Fitting a helical minibinder to a Leptolyngbyaceae carrier domain-containing protein

A surface that mixes acidic side chains with oily ones poses two chemical problems at once. Covering nonpolar groups releases water favorably, but stripping water from a nearby carboxylate is costly unless a partner replaces it. The target here, a carrier domain-containing protein from Leptolyngbyaceae, presents such a surface to a 67-residue minibinder. Every structure and effect described is a computer prediction, not a measurement.

Target sequence: MWRELNNVVLNVRTYADLSPDLSVRRRIHQDWRLRPARNSEDWYRSFWQPLAISQDLSAFIYQQMESYSGLPFAKVTPRDRLTEDLQLPLVCWFDWECNLCDDFRDRFGIEISDRLDVGMLHTVRDLVIFLNQQLLSVNC

Starting binder sequence: DEEEKEELKEIVREGFEIFREARRFLKKMFRIAVKEGNIELAAEILEMLIMLNEIRKELQEISRALR

Modelled complex:
């Protein structure tokens, strides 16, 4: 009985806490209204090509992170902070990191579930560099 | 000793595969439960997904310790 009562209260709060906060997504869309937009190719050329990051990885991150967050990745820059600027804990499902690992494995054939800890990454650039390192260490 | 360490690494790798499959199954069941309005089943599945996510974090720590 105590456990079942606790489960009911937890589940109401848990669903709200685990699912995307659509009001935060909408606020970010409005806040970024005046930011320049880059398509996937321009995003790659502007930010990642100079770092010798492949276009395939750039396109993957552009597409998948928009899918998880609901944010317009055309307007995201490398200096944007994952928590403070993108607010990923609020705009994504609670387990979006698992989706990233699954999708990365599906695209590149590399298992990263044992190494990915988004809490240790600060910016979009940090995330891109981390994922690039996984590609480079296996291909060597 | 070195063989035992490699066996443990393989067991951990298999654990991540099991978690991936379990998560996929539970998410499918969650969608069905929500669509059918079975709130109590959906809540039980969410608890399982939270527990899996916490266990995954523990497996990551074990994997780091084996390096």
């Amino acid at each position: 009985m105590w456990r079942e009562l606790n489960n009911v209260v937890l589940n109401v709060r848990t669903y709200a806490d685990l699912s995307p906060d659509l009001s935060v997504r909408r606020r970010i869309h409005q806040d970024w209204r005046l930011r320049p937009a880059r398509n996937s190719e321009d995003w790659y050329r502007s930010f990642w090509q100079p770092l010798a990051i492949s276009q395939d990885l750039s396109a993957f991150i552009y597409q998948q992170m928009e899918s998880y967050s609901g944010l317009p990745f055309a307007k995201v820059t490398p200096r944007d902070r994952l928590t403070e600027d993108l607010q990923l804990p609020l705009v994504c499902w609670f387990d979006w990191e698992c989706n990233l690992c699954d999708d990365f494995r599906d695209r590149f054939g590399i298992e990263i579930s044992d190494r990915l800890d988004v809490g240790m990454l600060h910016t979009v650039r940090d995330l891109v560099i981390f994922l690039n390192q996984q590609l480079l260490s296996v291909n060597c | 000793d070195e063989e035992e360490k490699e066996e443990l690494k393989e067991i951990v790798r298999e654990g991540f595969e099991i978690f991936r499959e379990a998560r996929r199954f539970l998410k499918k069941m969650f969608r069905i439960a929500v669509k059918e309005g079975n709130i109590e089943l959906a809540a039980e599945i969410l608890e399982m997904l939270i527990m899996l996510n916490e266990i995954r974090k523990e497996l990551q720590e074990i994997s780091r310790a084996l390096r």

The starting design cannot be placed reliably on the target. Each step mutates the running best and is compared with it.

Step 1. A43P+L46I changes two residues in the binder's second helix, neither of which has assignable contacts yet. Built from the starting design, this variant is predicted to bind about as well. It also lacks a dependable placement, so contacts cannot explain the result. Neither mutation is kept.

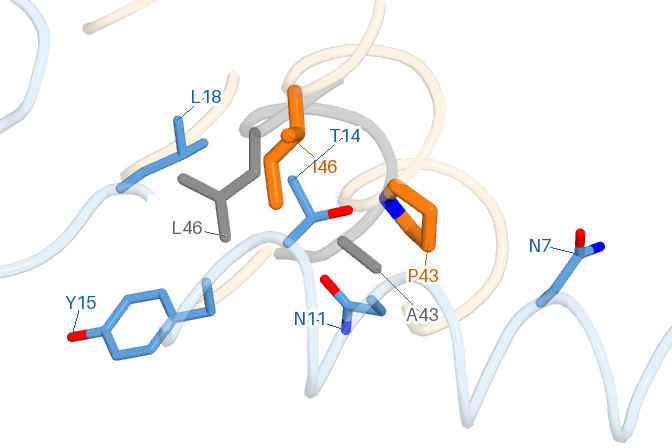
A43P+L46I near target Asn11, Tyr15 and Leu18, with old side chains in gray, new ones in orange and target residues in blue. Each close-up shows one of several predicted models, with close polar atoms joined by dashes; the text goes by what most predictions agree on, which may be fewer bonds.

Step 2. A43Q replaces the binder's small Ala43, still without a known partner, with a longer amide side chain. Put simply, the binder is predicted to stick more tightly, and this becomes the running best. A defined complex emerges, with Gln43 resting against target Tyr15. The extra reach may help settle this particular design onto the surface.

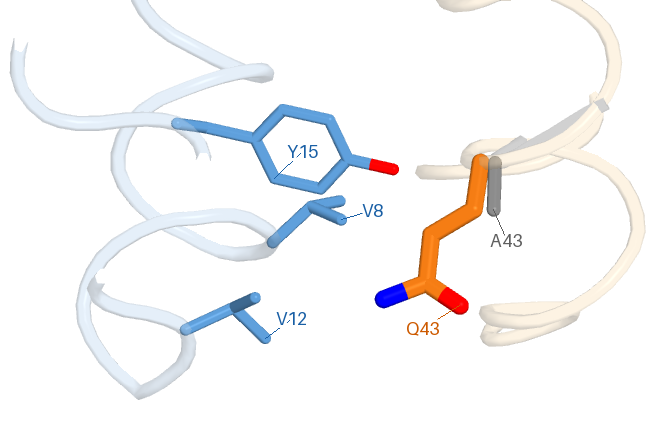
A43Q with target Val8, Val12 and Tyr15.

Step 3. R13M+E47Q removes two binder charges. Arg13, in the first helix, forms a salt bridge with target Asp114 but lies near the positive Arg115, while binder Glu47 hydrogen-bonds to target Tyr15. The computed effect on binding is neutral, and the running best stands. Met13 lies against target Glu111 and Asp114, Gln47 grazes Thr14, and binder Leu46 loses Tyr15. Relief of repulsion may offset the lost attractions.

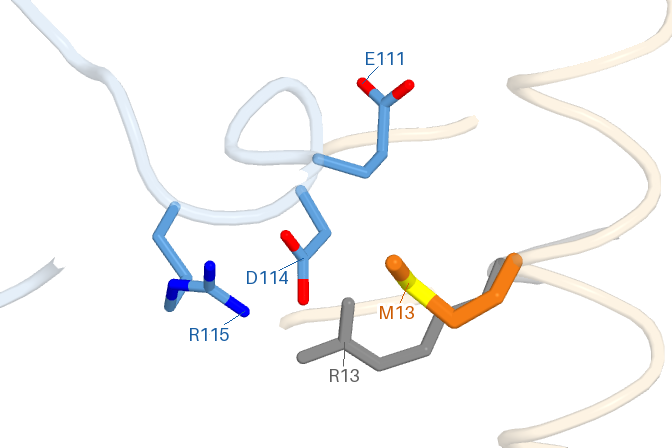
R13M with target Glu111, Asp114 and Arg115.

Step 4. R24K+R67E alters the binder's first-helix Arg24, paired with target Asp106, and its terminal Arg67, which only brushes target Asp114 and Arg115. Binding is predicted to stay about the same, so neither mutation is kept. Neither new residue holds a lasting contact, which suggests that the Arg24 salt bridge is dispensable here.

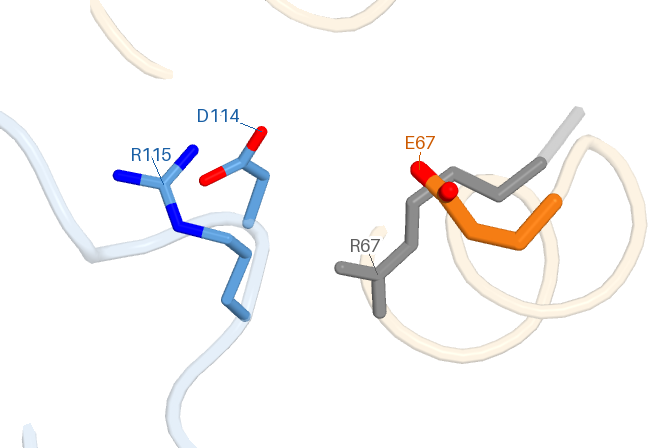
R67E with target Asp114 and Arg115.

Step 5. R20I+R56V puts a branched nonpolar residue in each binder helix. Arg20 forms salt bridges with target Asp102 and Asp106 while lying against the like-charged Arg105; binder Arg56 pairs with target Glu97 and touches Cys98. In silico, affinity should fall, and the variant is dropped. It has no reliable placement. Losing two partners for target acids is a plausible cause, though their shares cannot be separated.

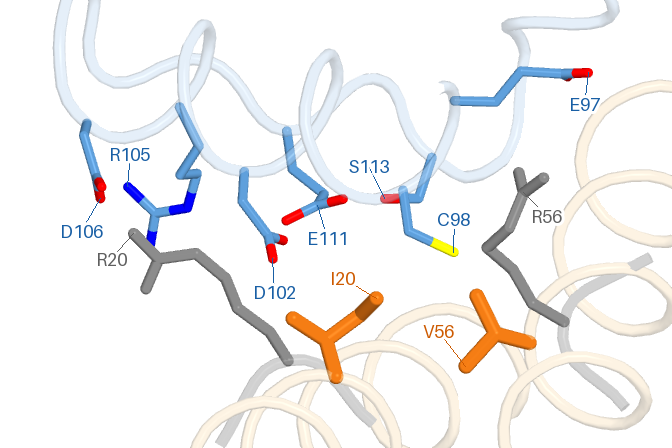
R20I+R56V with target Glu97, Cys98, Asp102, Arg105 and Asp106.

Step 6. F16Y+R56Y adds a hydroxyl to binder Phe16, which rests on target Ser113 and Asp114, and replaces the arginine paired with target Glu97. The variant is modelled as neither stronger nor weaker and is not kept. Tyr16 retains its contacts, while Tyr56 meets target Cys98 and hydrogen-bonds to Ser113. Among other adjustments, binder Arg20 trades target Asp106 for Glu111. The new ring's contacts may compensate for the missing salt bridge.

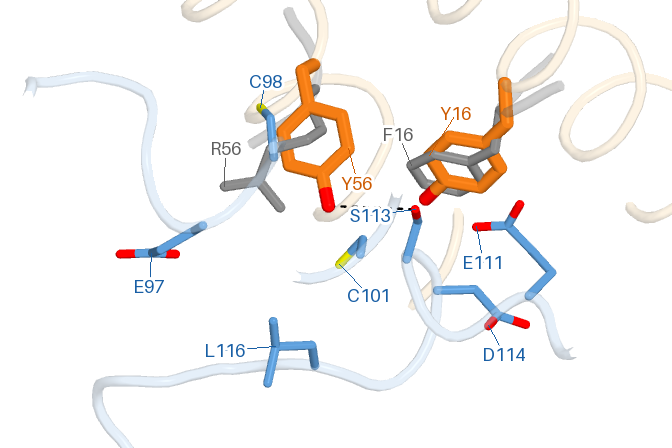
F16Y+R56Y with target Glu97, Cys98, Ser113 and Asp114.

Step 7. E17Y+R64L replaces two salt-bridging binder residues: Glu17, paired with target Arg105 although close to Glu111, and Arg64, paired with target Asp117. The binder is expected to stick less tightly, so the running best stands. The complex is no longer well defined, suggesting that at least one of these charge pairs helps position the helices.

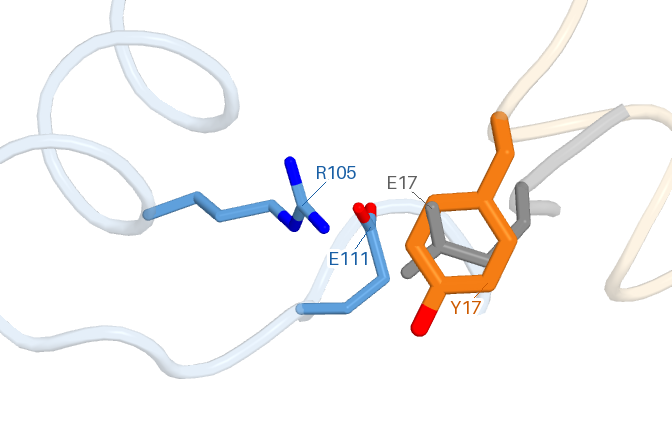
E17Y with target Arg105 and Glu111.

Step 8. F16H+R56V puts a smaller, more polar ring where binder Phe16 meets target Ser113 and Asp114, and shortens the side chain facing target Glu97 and Cys98. The predicted effect on binding is unfavorable, and both are discarded. No trustworthy placement remains. Valine at 56 has now appeared in two weaker variants and may be too short, but it is not tested alone.

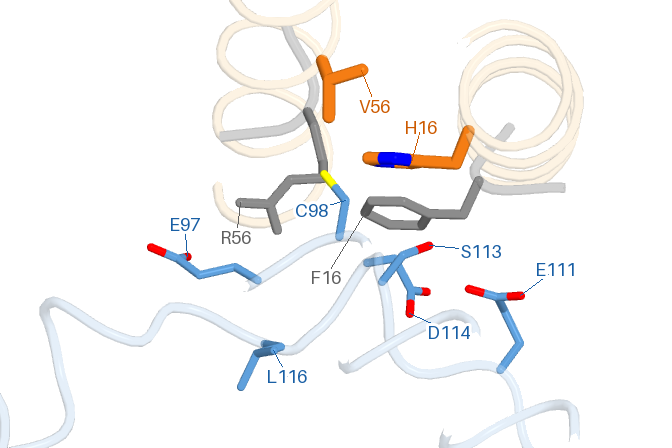
F16H+R56V with target Glu97, Cys98, Ser113 and Asp114.

Step 9. F16Y+L46Y revisits the ring beside target Ser113 and enlarges binder Leu46, which nestles among target Trp2, Tyr15 and Phe94. The pair is predicted to weaken binding and is set aside. The binder's position becomes uncertain. Since Tyr16 is tolerated in step 6, suspicion falls on Tyr46, which may crowd a space that suits leucine.

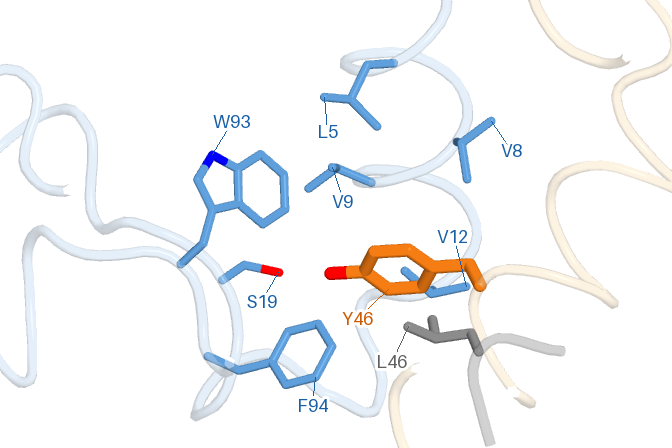
L46Y with target Leu5, Val8, Val12, Trp93 and Phe94.

Step 10. R13M alone removes the binder arginine beside target Asp114 and Arg115. In silico, affinity should hardly change, and Arg13 stays. Met13 again contacts target Glu111 and Asp114, binder Arg20 switches from Asp106 to Glu111, and binder Ser63 loses a hydrogen bond to the target backbone. A salt bridge next to a repelling charge seems to offer little net benefit.

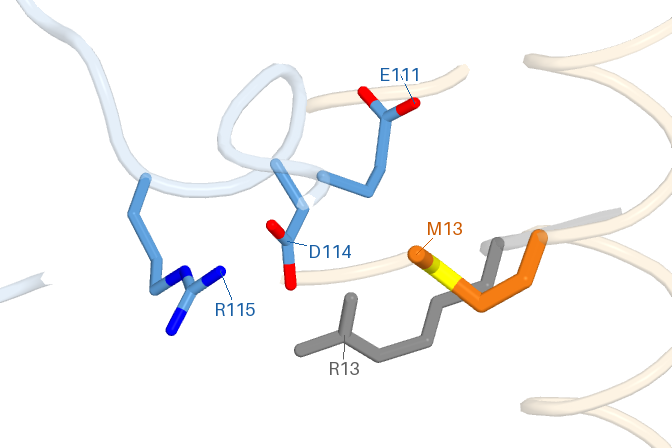
R13M beside target Glu111, Asp114 and Arg115.

Step 11. Q43I+R56G changes the binder glutamine touching target Tyr15 and removes the side chain reaching target Glu97 and Cys98. This variant is computed to be the weaker binder and is not retained. It cannot be placed with confidence. Glycine offers no side-chain packing and tends to loosen helices, though Ile43 could also contribute.

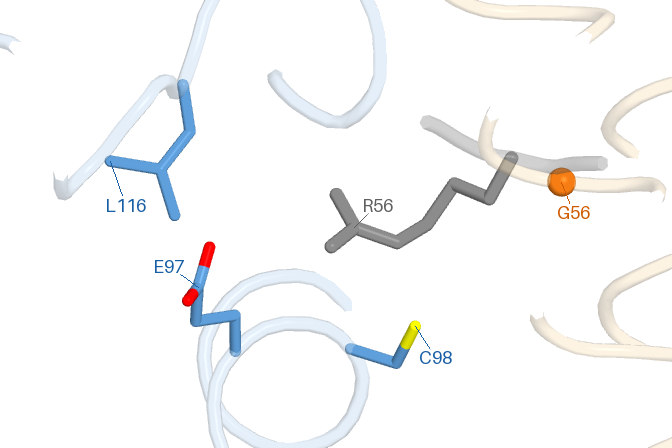
R56G with target Glu97, Cys98 and Leu116.

Step 12. K27H replaces the binder's first-helix Lys27, which touches target Met1 and hydrogen-bonds to Asn99. The binder is predicted to hold on less tightly, so lysine stays. The variant has no well-defined position on the target. Histidine, shorter and mostly uncharged, probably cannot reproduce lysine's reach toward this acidic region.

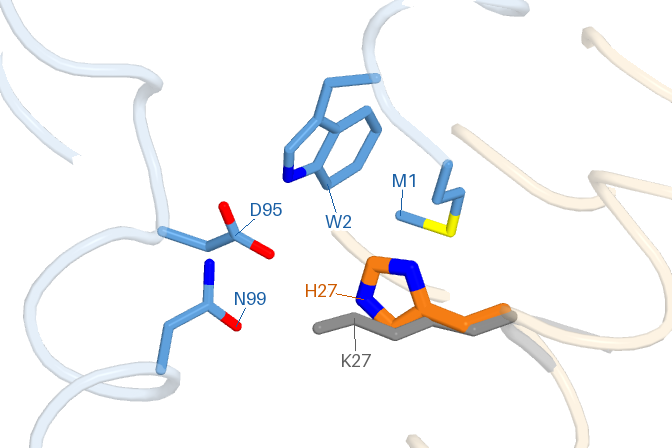
K27H with target Met1, Trp2, Asp95 and Asn99.

Step 13. I50V+N53Y changes the middle of the binder's second helix. Ile50 sits against target Leu18 and Phe94, while Asn53 touches Phe94 and hydrogen-bonds to its backbone. The computed effect on binding is strongly favorable, giving a new running best. The binder shifts, giving up contacts with target Met1 and Trp2. Val50 keeps isoleucine's partners and adds target Val12; Tyr53 lies against target Phe94 and Asp95 and hydrogen-bonds to Glu97. A ring with a polar tip plausibly suits this mixed patch, and valine may allow the shift, but neither mutation is isolated.

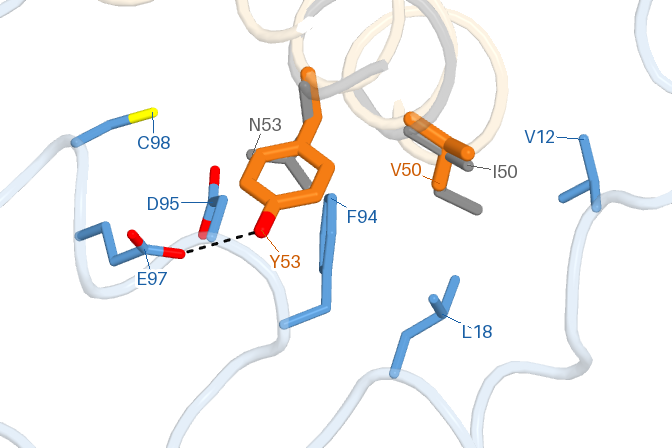
I50V+N53Y with target Val12, Leu18, Phe94, Asp95 and Glu97.

Step 14. Q43E+R64N alters binder Gln43, now only skimming target Tyr15, and Arg64, still paired with target Asp117. Binding is predicted to weaken, and neither is kept. Glu43 hydrogen-bonds to target Asn11, Asn64 finds no stable partner, and binder Lys27 trades target Asn99 for Asp95. The lost Asp117 pairing, shared with step 7, may be responsible, as may added negative charge facing an acidic target.

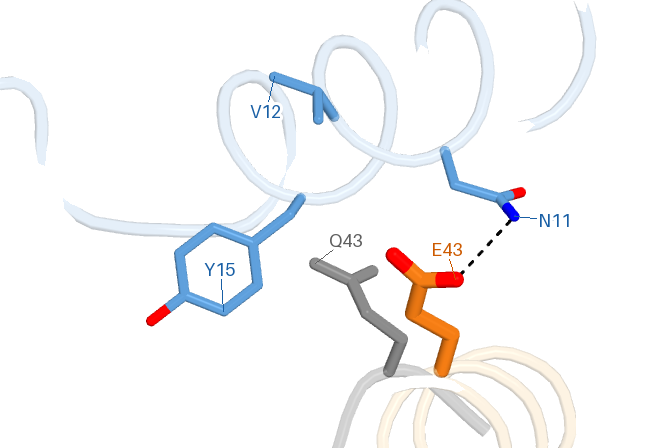
Q43E with target Asn11, Val12 and Tyr15.

Step 15. L49S+R56W replaces binder Leu49, in light contact with target Phe94, and Arg56, which now touches target Cys98 and hydrogen-bonds to the Leu116 backbone. In silico, affinity should be much the same, so the running best stands. The binder shifts, with Ser49 against target Phe94 and Trp56 against Glu97, Cys98 and Ser113. Binder Arg23 loses its links to target Asp95 and Asn99, perhaps cancelling the added packing.

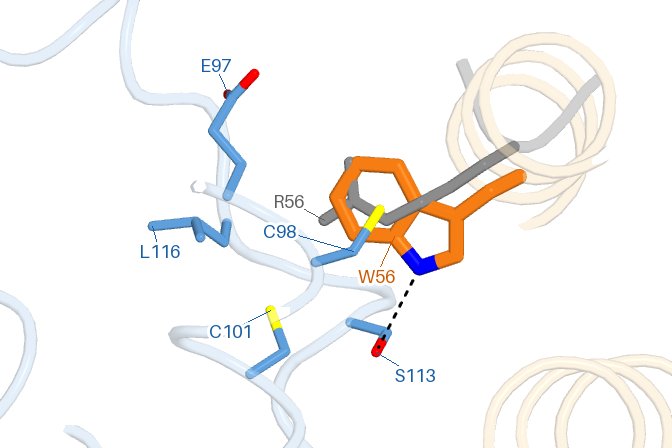
R56W with target Glu97, Cys98, Ser113 and Leu116.

Step 16. Q43A+R56F restores alanine where binder Gln43 grazes target Tyr15, and puts a phenyl ring where Arg56 meets target Cys98 and Leu116. The variant is predicted to be a far stronger binder and becomes the running best. Phe56 rests on target Cys98 and Ser113, while Ala43 just reaches Val8. Binder Tyr53 gains contact with Cys98, and binder Lys57 pairs with target Glu97. Phenylalanine may fit more neatly than tryptophan, although the accompanying mutations differ. Whatever Gln43 supplies in step 2 now appears unnecessary.

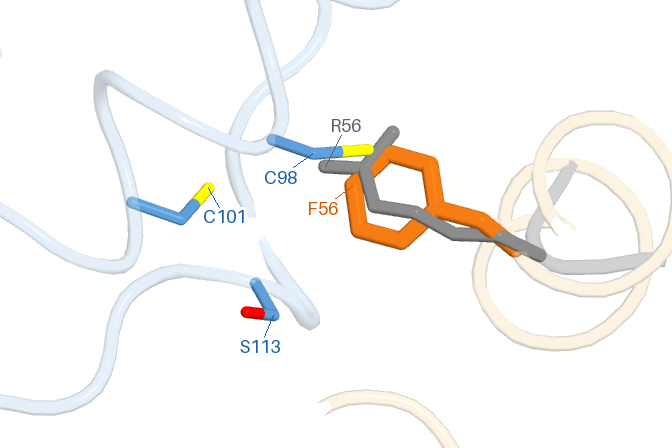
R56F with target Cys98, Cys101 and Ser113.

Step 17. E54G removes a side chain in the binder's second helix that has no persistent target contact. The binder is expected to stick about as before, and Glu54 stays. Glycine makes no contact either, so the position probably matters little to the interface.

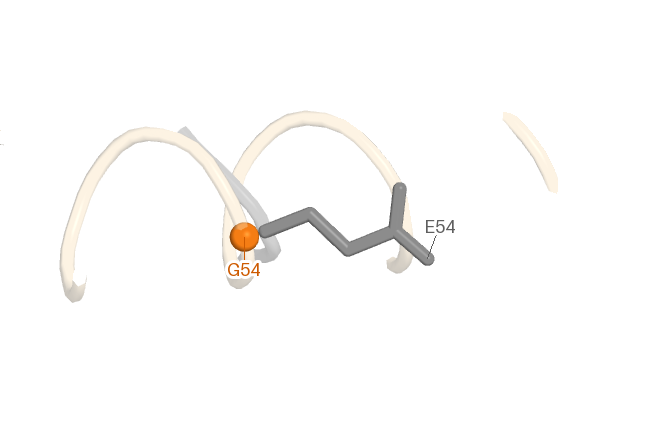
E54G, with no target residue near enough to be drawn.

The overall best is the design from step 16, predicted to bind far better than the start and with a confidently modelled interface. It carries I50V+N53Y+R56F, position 43 having returned to alanine.

Final binder sequence: DEEEKEELKEIVREGFEIFREARRFLKKMFRIAVKEGNIELAAEILEMLVMLYEIFKELQEISRALR

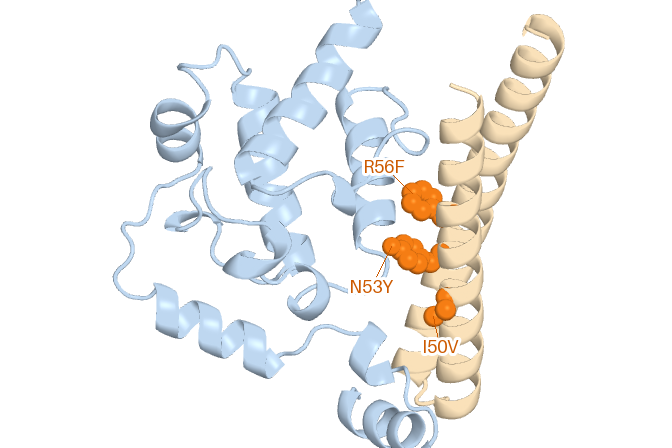
The final complex, with the target pale blue, the binder pale orange and the side chains of I50V+N53Y+R56F as orange spheres.

The predictions favor a largely nonpolar strip along the binder's second helix. Modest aliphatic residues suit one end, with Leu46 on target Tyr15 and Leu18, and Val50 on target Leu18 and Phe94. Aromatic rings suit the middle, where Tyr53 covers target Phe94, Asp95 and Cys98 while hydrogen-bonding to Glu97, and Phe56 covers Cys98 and Ser113. Both large gains come from paired mutations, so the evidence supports these residues in combination.

Around that strip, the predictions favor complementary charges. Binder Arg20 pairs with target Asp102 and Glu111, Arg23 with target Asp95 and Asp102, Lys57 with target Glu97, Arg64 with target Asp117, and Glu17 with target Arg105. Binder Phe16 and Gln60 hold the target loop around Ser113. Several of these contacts are never tested alone, and the salt bridges from binder positions 13 and 24 appear expendable.

The changes to avoid in the binder are histidine at 27 and, less certainly because they come in pairs, valine or glycine at 56, a bulky ring at 46, and loss of charge at 17, 20 or 64.